The target is a bacterial anti-sigma factor antagonist.

Target sequence: MSLEIQIHKNIGAQNSDAVTVNLAGSLDTATAPDLERQLAPVLSGSVKDMIFDLAQLKFISSAGLRIFAAARKTLREHHGQASFVHMQPQIQEVFEIIRSLPGVAVFQDEAELDQYLAARQHSHAS

Starting minibinder: SKKEIARRLYEVRIKEDEALRLLKEYGYGNKKLRKQYRRLMKEVNELMEEFGGDDAELFSYFQ

The two are predicted to dock like this:
């Protein structure tokens, strides 16, 4: 499986510290290293808002969720945020499965996972 | 060694991916496959703790 990654500054955005990350294909153990490598310089800069556009993401595993969690933690430490938009149902189901597994943490705490799920509901509005 | 733990961790994470693909194929309600997936996730978490580094360091062993 492959992953295509495009990272764009939001030229029309009101916040110059915002970037959009478009993901297409499968985000799993084989492809996660490429995403981590591409995110690292963006996360080490001045970014405040990172928007993950998941409209074309077909699969995600725990390896991918760990990349999301790490990116969100980094942004939070810099008083920024990560947002996840256009999540397909099969990706939502992976988050629900992880939520249901006692004693197996991909996220720092339950509130963090709930925030991911709340963001998905937001992306489905409108 | 950390390199050996990293290689083992990568291998188990690949198996975890495969287990999740089976859950997707046969349905997330399949209790046997969910138990199998949970076991692999637990092993990944244990190896992550033994490794002691973050994913950036982990992936550096495979460049």
């Amino acid at each position: 499986m492959s992953l295509e990654i495009q990272i764009h500054k939001n030229i029309g955005a009101q916040n110059s510290d915002a970037v959009t990350v478009n993901l297409a294909g499968s985000l799993d153990t084989a492809t996660a290293p490429d995403l981590e490598r591409q995110l690292a310089p963006v996360l080490s800069g001045s970014v405040k808002d990172m928007i993950f556009d998941l409209a074309q993401l077909k699969f995600i595993s725990s390896a991918g969720l760990r990349i999301f969690a790490a990116a969100r933690k980094t942004l939070r430490e810099h008083h920024g945020q990560a947002s996840f938009v256009h999540m397909q149902p099969q990706i939502q189901e992976v988050f629900e499965i992880i939520r249901s597994l006692p004693g197996v943490a991909v996220f720092q705490d339950e509130a963090e996972l709930d925030q991911y799920l709340a963001a998905r509901q937001h992306s489905h509005a409108s | 060694s950390k390199k050996e733990i990293a290689r083992r961790l990568y291998e188990v994470r690949i198996k975890e991916d495969e287990a999740l693909r089976l859950l997707k194929e046969y349905g997330y309600g399949n209790k046997k496959l969910r138990k199998q997936y949970r076991r692999l996730m637990k092993e990944v978490n244990e190896l992550m703790e033994e490794f002691g580094g973050d994913d950036a360091e982990l992936f550096s062993y495979f460049q």

All structures and binding effects here come from computation, not measurement.

Trial 1 makes three mutations in helix 1 of the starting binder: Y10R, D17E and K24R. Y10 rests on target T29, D17 hydrogen-bonds to target T29 and S61 despite the nearby negative charge of D28, and K24 only grazes target K58 and F59. Following these mutations, the complex shows severely impaired predicted binding. No reliable pose emerges. A longer acid at 17 may overshoot its partners, but the blame cannot be divided, and the starting design remains the parent on which mutations are made.

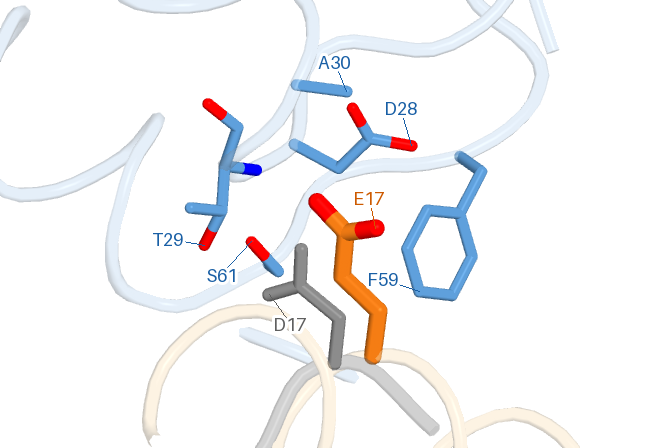
D17E is overlaid on the parent's pose near target D28, T29 and S61, with the old side chain gray, the new one orange and target residues blue. The close-ups each come from a single predicted structure, whose polar contacts are dashed; the discussion ignores those that don't recur across predictions.

Trial 2 tests Y10K alone, replacing the binder ring that lies against target T29. Frankly, the mutant looks like a big step backward in the prediction. It has no dependable placement on the target. A flexible, charged chain is probably a poor substitute for a flat ring covering threonine, which could also account for trial 1.

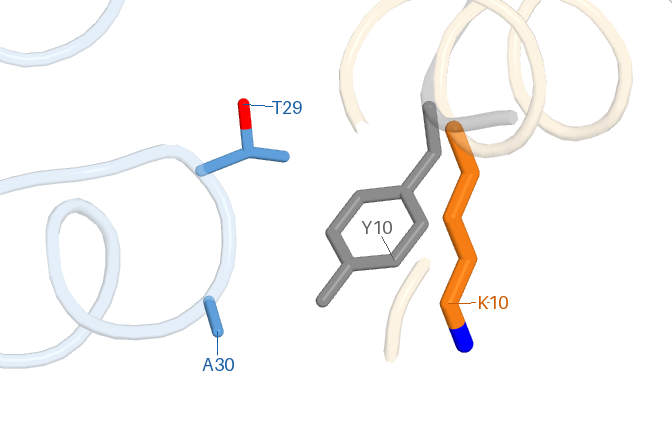
Y10K is overlaid on the parent's pose beside target T29 and A30.

Trial 3 combines R13L, R21K and R38Y. Binder R13 touches target T29 and A63, makes a backbone hydrogen bond to T29, and sits near the like-charged R66. R21 forms a salt bridge with target D28 and leans on target F59, while R38, in helix 2, lies against target L101. The set seems to hurt predicted binding. The pose shifts, with Y38 reaching target E93, V94 and I97, L13 only brushing R66, and K21 finding no lasting partner. Binder Y10 and I14 come off T29, and D17 loses its bond to S61. The new contacts apparently do not repay that looser hold, and the parent stays.

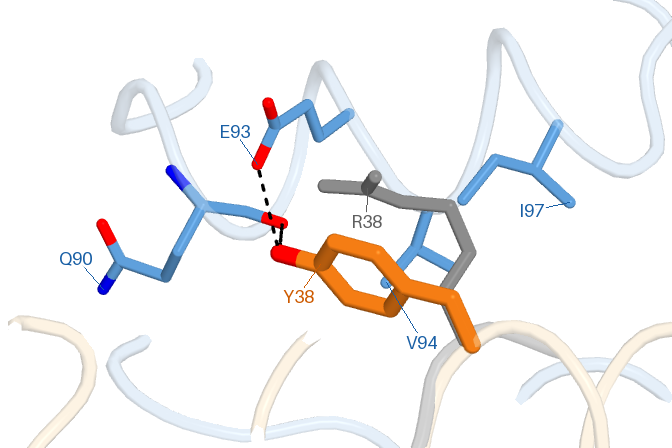
R38Y is shown near target Q90, E93, V94 and I97, with the old binder overlaid on the new pose.

Trial 4 brings binder mutations D17S, L20R and F59W. D17 bonds to target T29 and S61, L20 nestles among target F59, S61 and V94, and the binder's own F59, in helix 3, meets target A32, P33 and E36. These substitutions are predicted to reduce affinity sharply. The model cannot settle on a pose. Serine may be too short for the bonds at 17, and arginine puts a charge in a largely nonpolar site, though neither effect is isolated.

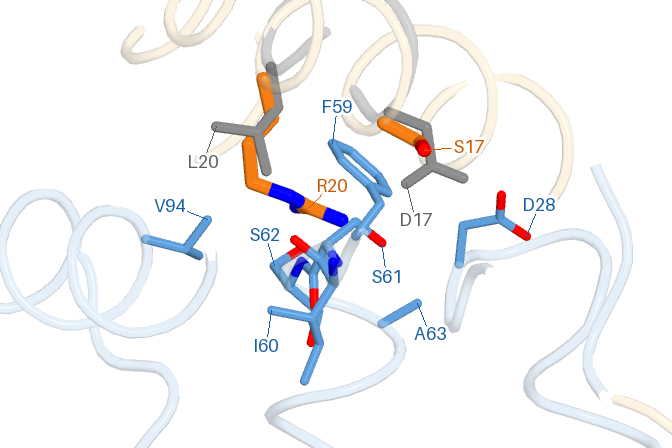
L20R and D17S are overlaid on the parent's pose near target D28, F59, S61 and V94.

Trial 5 tests R13N, changing the binder arginine that contacts target T29 and A63 close to R66. With this mutation adopted, the target is expected to be held more tightly. N13 keeps the backbone hydrogen bond and the packing at T29. Binder E16 adds packing and a backbone bond at target S62, and M48 reaches R66, although N45 loses its bond to R66. Relief of the repulsion between the arginines is the likely benefit. R13N is carried forward in the new parent.

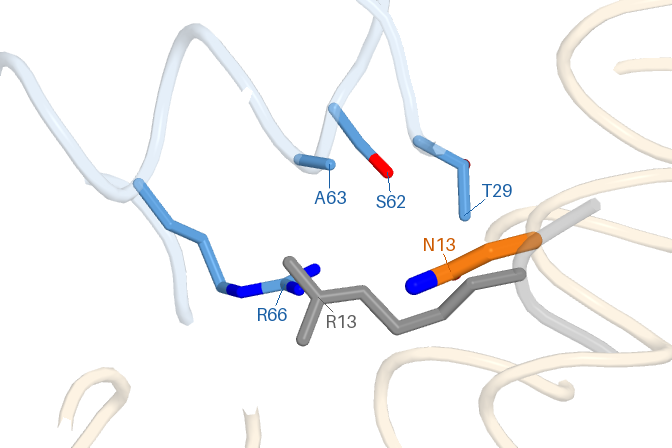
R13N is shown with target T29, S62, A63 and R66.

Trial 6 introduces L23F, Y28E and N45I. In the parent, binder L23 skims target I97, and N45 skims G103, V104 and A105. Y28, in a binder loop, lies across target Q90, E93 and I97 and bonds to the Q90 backbone. Following the three mutations, computed binding is badly impaired. The binder sits differently, with F23 on target F59, I45 on L65, I98 and L101, and E28 without a stable contact. Swapping a ring for an acid beside E93 may be costly, as may new hydrophobic groups that favor another placement. The parent is kept.

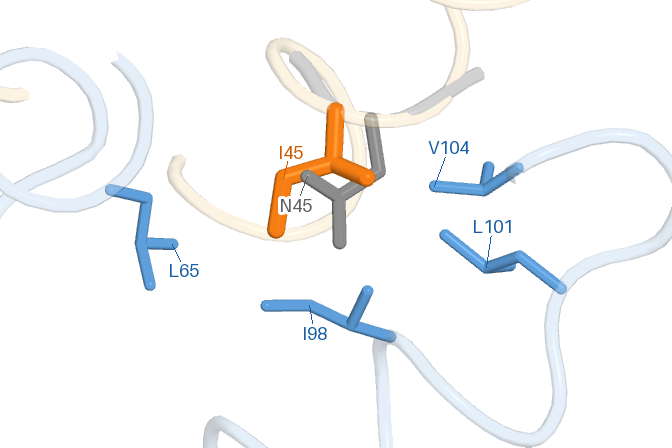
N45I is shown near target L65, I98, L101 and V104, with the old binder overlaid on the new pose.

Trial 7 makes the single mutation N45Y, at the helix 2 position that lightly touches target G103 through A105. This mutant looks like a major setback in the model. Y45 packs against target S62, L65 and I98, again in a different pose. Both replacements at 45 accompany a repositioned binder, suggesting that a bulkier, more hydrophobic group here gains its contacts at the expense of the original fit.

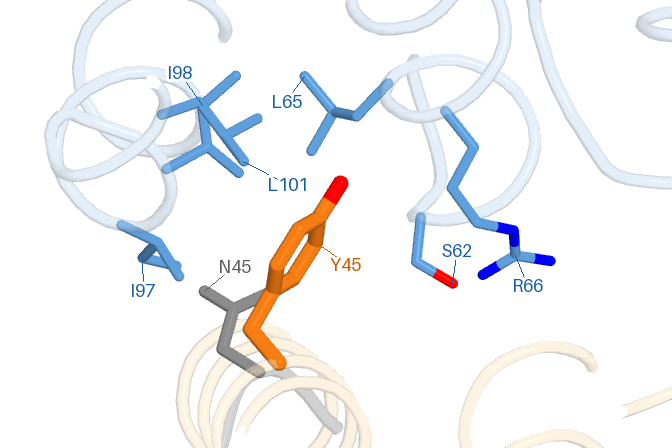
N45Y is shown near target S62, L65 and I98, with the old binder overlaid on the new pose.

Trial 8 changes helix 1 with I14S, D17N and L20T. Binder I14 rests on target T29, D17 bonds to T29 and S61, and L20 fills the space by target F59, S61 and V94. The combination appears to hurt predicted binding greatly. No credible pose is found. Asparagine should ease the repulsion from target D28, but any such benefit may be swamped by shrinking the nonpolar side chains on either side. D17N cannot be judged separately, and none of the three is kept.

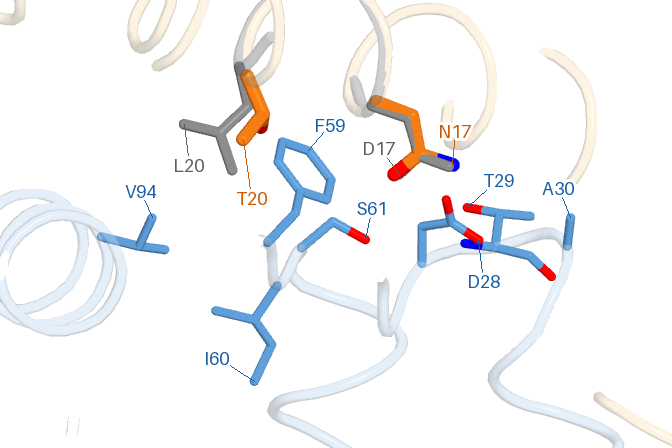
D17N and L20T are overlaid on the parent's pose near target D28, T29, F59, S61 and V94.

Trial 9 tests M41L in helix 2, where the methionine touches target S62 and V104. The substitution is roughly neutral with respect to predicted affinity. L41 contacts target L101 instead, while binder R38 gains a hydrogen bond to S100 and D55 meets I67. One nonpolar contact seems to stand in for another, and the parent retains M41.

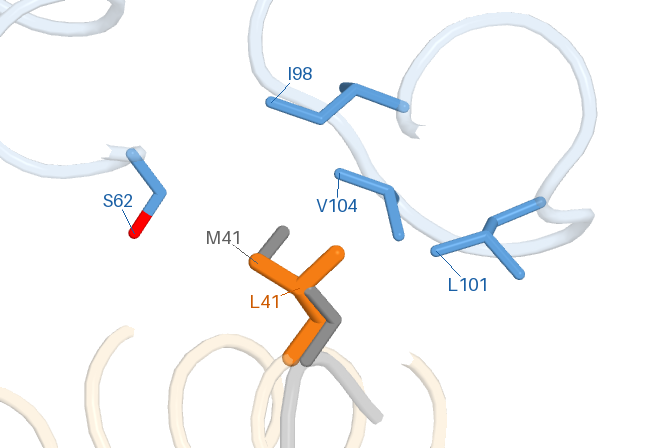
M41L is shown with target S62, I98, L101 and V104.

Trial 10 makes R38M, replacing the binder arginine that lies along target L101. Should it be adopted, the model has the target held more weakly. M38 moves to target E93, V94 and I97 in a different pose. Tyrosine went to the same patch in trial 3, so a long uncharged side chain here may draw helix 2 into a less favorable position. R38 stays.

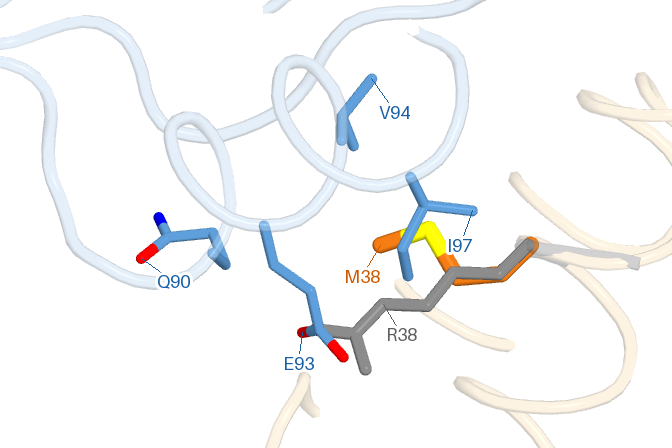
R38M is shown near target Q90, E93, V94 and I97, with the old binder overlaid on the new pose.

Trial 11 combines binder mutations L20I, A56E and F59L. L20 contacts target F59, S61 and V94. In helix 3, A56 grazes target E36, and the binder's F59 covers A32, P33, E36 and I67. Following these mutations, the complex shows far poorer predicted binding. The pose shifts: I20 keeps target F59 and S61 but not V94, E56 forms a salt bridge with K73, and L59 lies on R66. Binder Y10 and N13 both leave T29. As in trial 3, fresh contacts seem unable to offset losses at T29, and the parent is unchanged.

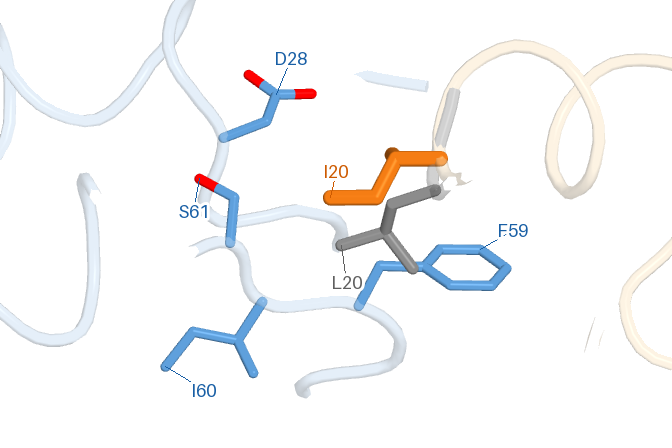
L20I is shown near target D28, F59, I60 and S61, with the old binder overlaid on the new pose.

Trial 12 tests L20F alone, in the binder position enclosed by target F59, S61 and V94. In the prediction, it looks like a large step backward. The binder no longer docks convincingly. The ring is probably too bulky for this site. Arginine, threonine and isoleucine also appeared in much poorer variants, albeit with other mutations, which is consistent with a need for leucine's particular shape.

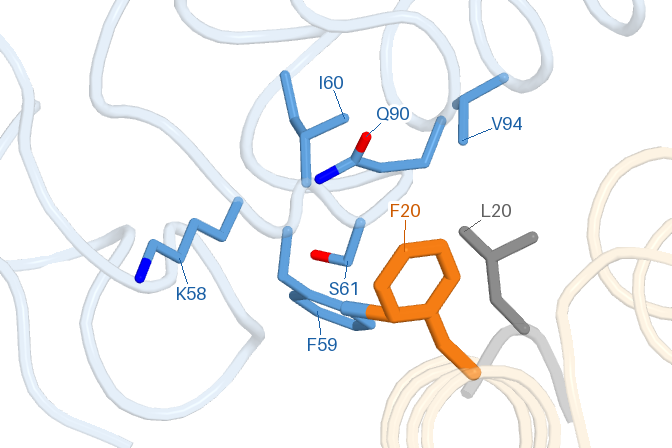
L20F is shown with target K58, F59, S61, Q90 and V94.

Trial 13 brings N13Y, K24E and Y37N. Binder N13 packs against target T29 and makes a backbone bond to it, K24 bonds to the backbone of target K58, and Y37 lies on target I97 and I98. Together, the mutations seem to help predicted binding. Y13 preserves the T29 interactions, extends over S62 and A63, and hydrogen-bonds to R66. E24 and N37 make only glancing contact. Binder F59 leaves target A32 and gains A63 and R66, while binder R21 loses M1 and M48 loses R66. The tyrosine's wider reach is a plausible contributor, but this trial cannot assign credit. All three mutations pass into the new parent.

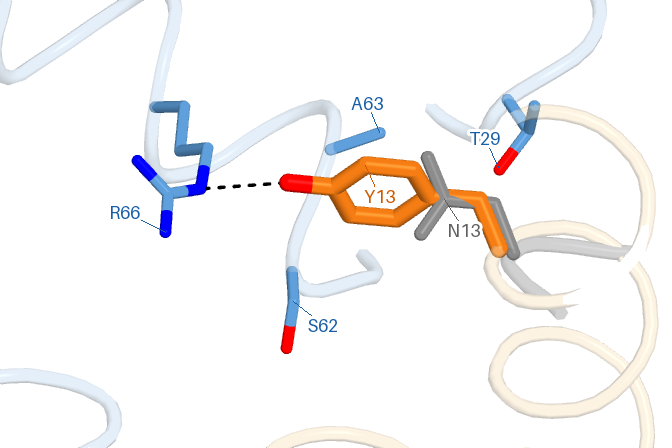
N13Y is shown with target T29, S62, A63 and R66.

Trial 14 makes Y13I, replacing the binder ring that spans target T29, S62 and A63 and bonds to R66. The substitution greatly reduces computed affinity. I13 touches only T29 and lacks the backbone hydrogen bond, although binder F59 picks up target A32 and P33. Branching close to the backbone may keep helix 1 from seating against T29. Size alone is an unlikely explanation, since the small asparagine was well tolerated.

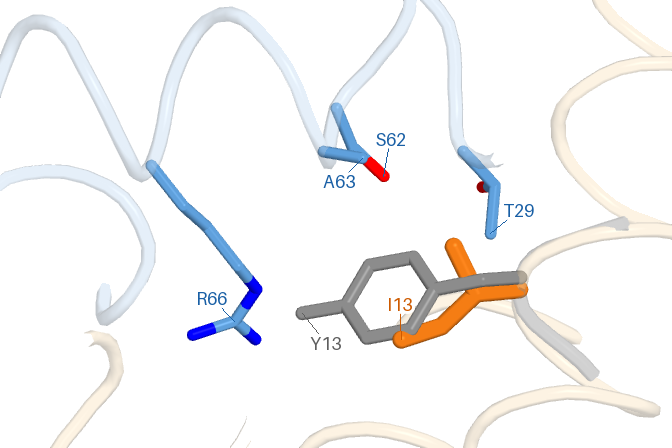
Y13I is shown with target T29, S62, A63 and R66.

Trial 15 tests Y13M, exchanging the same tyrosine and its contacts from target T29 to R66 for an unbranched chain. With methionine in place, the target is predicted to be held about equally tightly. M13 keeps the backbone bond and packs against T29 and A63. Binder F59 gains target A32 and P33, while E16 loses its bond to the S62 backbone and L20 loses V94. The tyrosine's bond to R66 thus appears dispensable, and sitting closely on T29 may matter more. Y13 remains in the parent.

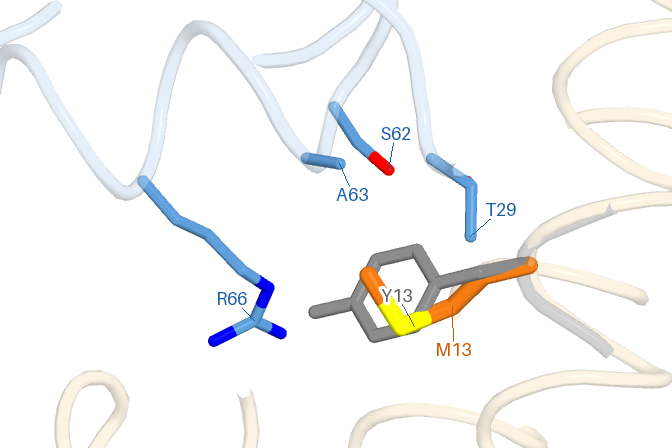
Y13M is shown with target T29, S62, A63 and R66.

Trial 16 makes E16M in helix 1, where the glutamate presses against target S62 and hydrogen-bonds to both its side chain and its backbone. Following this mutation, modelled binding is severely impaired. No trustworthy pose remains. Methionine has a similar length but cannot replace a carboxylate as a hydrogen-bond acceptor, so the polar bonds are probably what matters here.

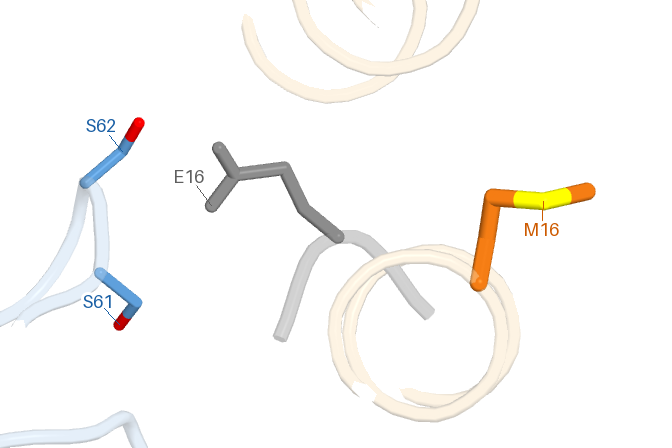
E16M is overlaid on the parent's pose beside target S61 and S62.

Trial 17 tests R38V, shortening the binder side chain that lies on target L101. The mutant looks like a step backward in predicted binding. V38 still touches L101, and binder M41 trades target S62 for I98. The changes at binder E16, L20 and F59 repeat those seen with the neutral Y13M, so the contacts do not clearly explain the decline. Arginine is retained, with no replacement tried having matched it.

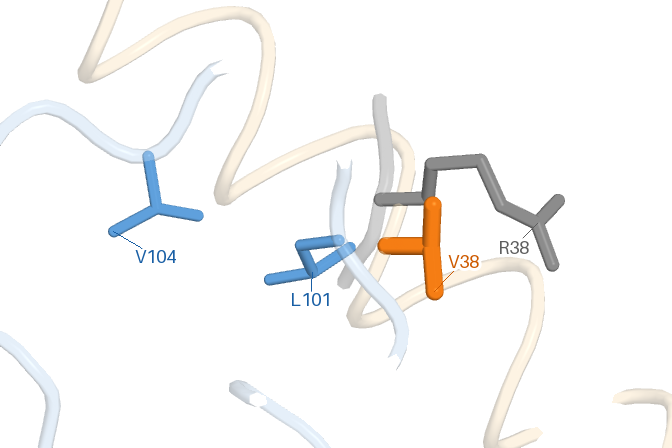
R38V is shown with target L101 and V104.

Trial 18 makes R21V, at the binder arginine that pairs with target D28 and leans on target F59. This mutation seems to hurt computed binding a great deal. The binder's placement becomes uncertain. Valine offers neither the charge nor the reach for that salt bridge, and its loss may leave the repulsion between binder D17 and target D28 unbalanced. Lysine also failed to hold the contact in trial 3, though other mutations accompanied it.

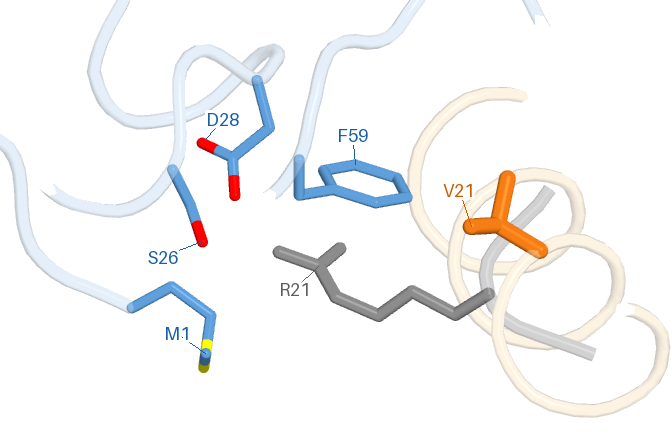
R21V is overlaid on the parent's pose near target M1, S26, D28 and F59.

Trial 19 combines Y13V, I14V and R34F. Binder Y13 contacts target T29, S62, A63 and R66, I14 rests on T29, and R34 hydrogen-bonds to target S100. The substitutions sharply reduce predicted affinity. No well-defined complex results. Valine at 13 branches like the isoleucine of trial 14 and may be enough to explain this, though less coverage at 14 and the loss of a donor at 34 could contribute. The parent stands.

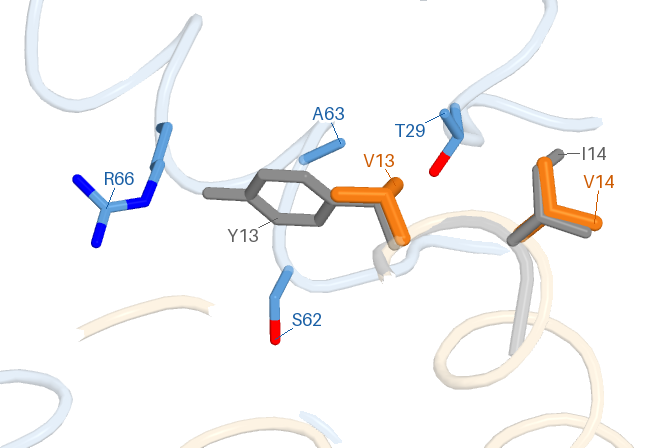
Y13V and I14V are overlaid on the parent's pose near target T29, S62, A63 and R66.

The best design overall is the one from trial 13, which differs from the start by R13Y, K24E and Y37N. Its predicted binding is far better than the start's, and its interface is modelled with confidence.

Final sequence: SKKEIARRLYEVYIKEDEALRLLEEYGYGNKKLRKQNRRLMKEVNELMEEFGGDDAELFSYFQ

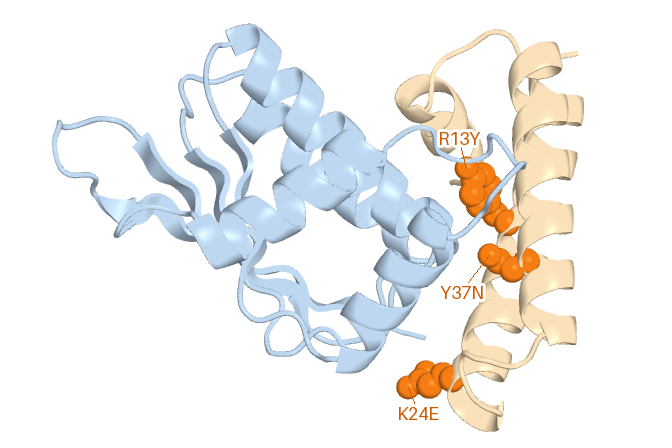
The whole final complex is shown with the target pale blue, the binder pale orange and the side chains that differ from the start as orange spheres.

The predictions favor a binder whose helix 1 sits closely on target T29 and the stretch from target F59 to A63. Binder Y10 and I14 cover T29, and position 13 does best with an uncharged side chain that preserves the backbone bond there, with tyrosine and methionine about equal. E16 supplies hydrogen bonds to target S62, leucine at 20 fits among target F59, S61 and V94, and R21 pairs with D28. D17 bonds to target T29 and S61 and looks worth keeping, although it was never changed alone.

Around that core, binder Y28 covers target Q90, E93 and I97, R34 bonds to S100, and R38 lies on L101, while position 41 accepts methionine or leucine. On helix 3, binder D55 pairs with target R66, binder F59 packs against A63, R66 and I67, and F62 meets T29 and P33. Of these outer positions, only 38 and 41 were tested singly.

The predictions disfavor positive charge at binder 10 or 13, isoleucine and probably valine at 13, nonpolar replacements at 16, 21 or 38, a ring at 20, and bulky hydrophobic groups at 45. They give little reason to pursue new contacts that come at the price of the binder's seat on target T29.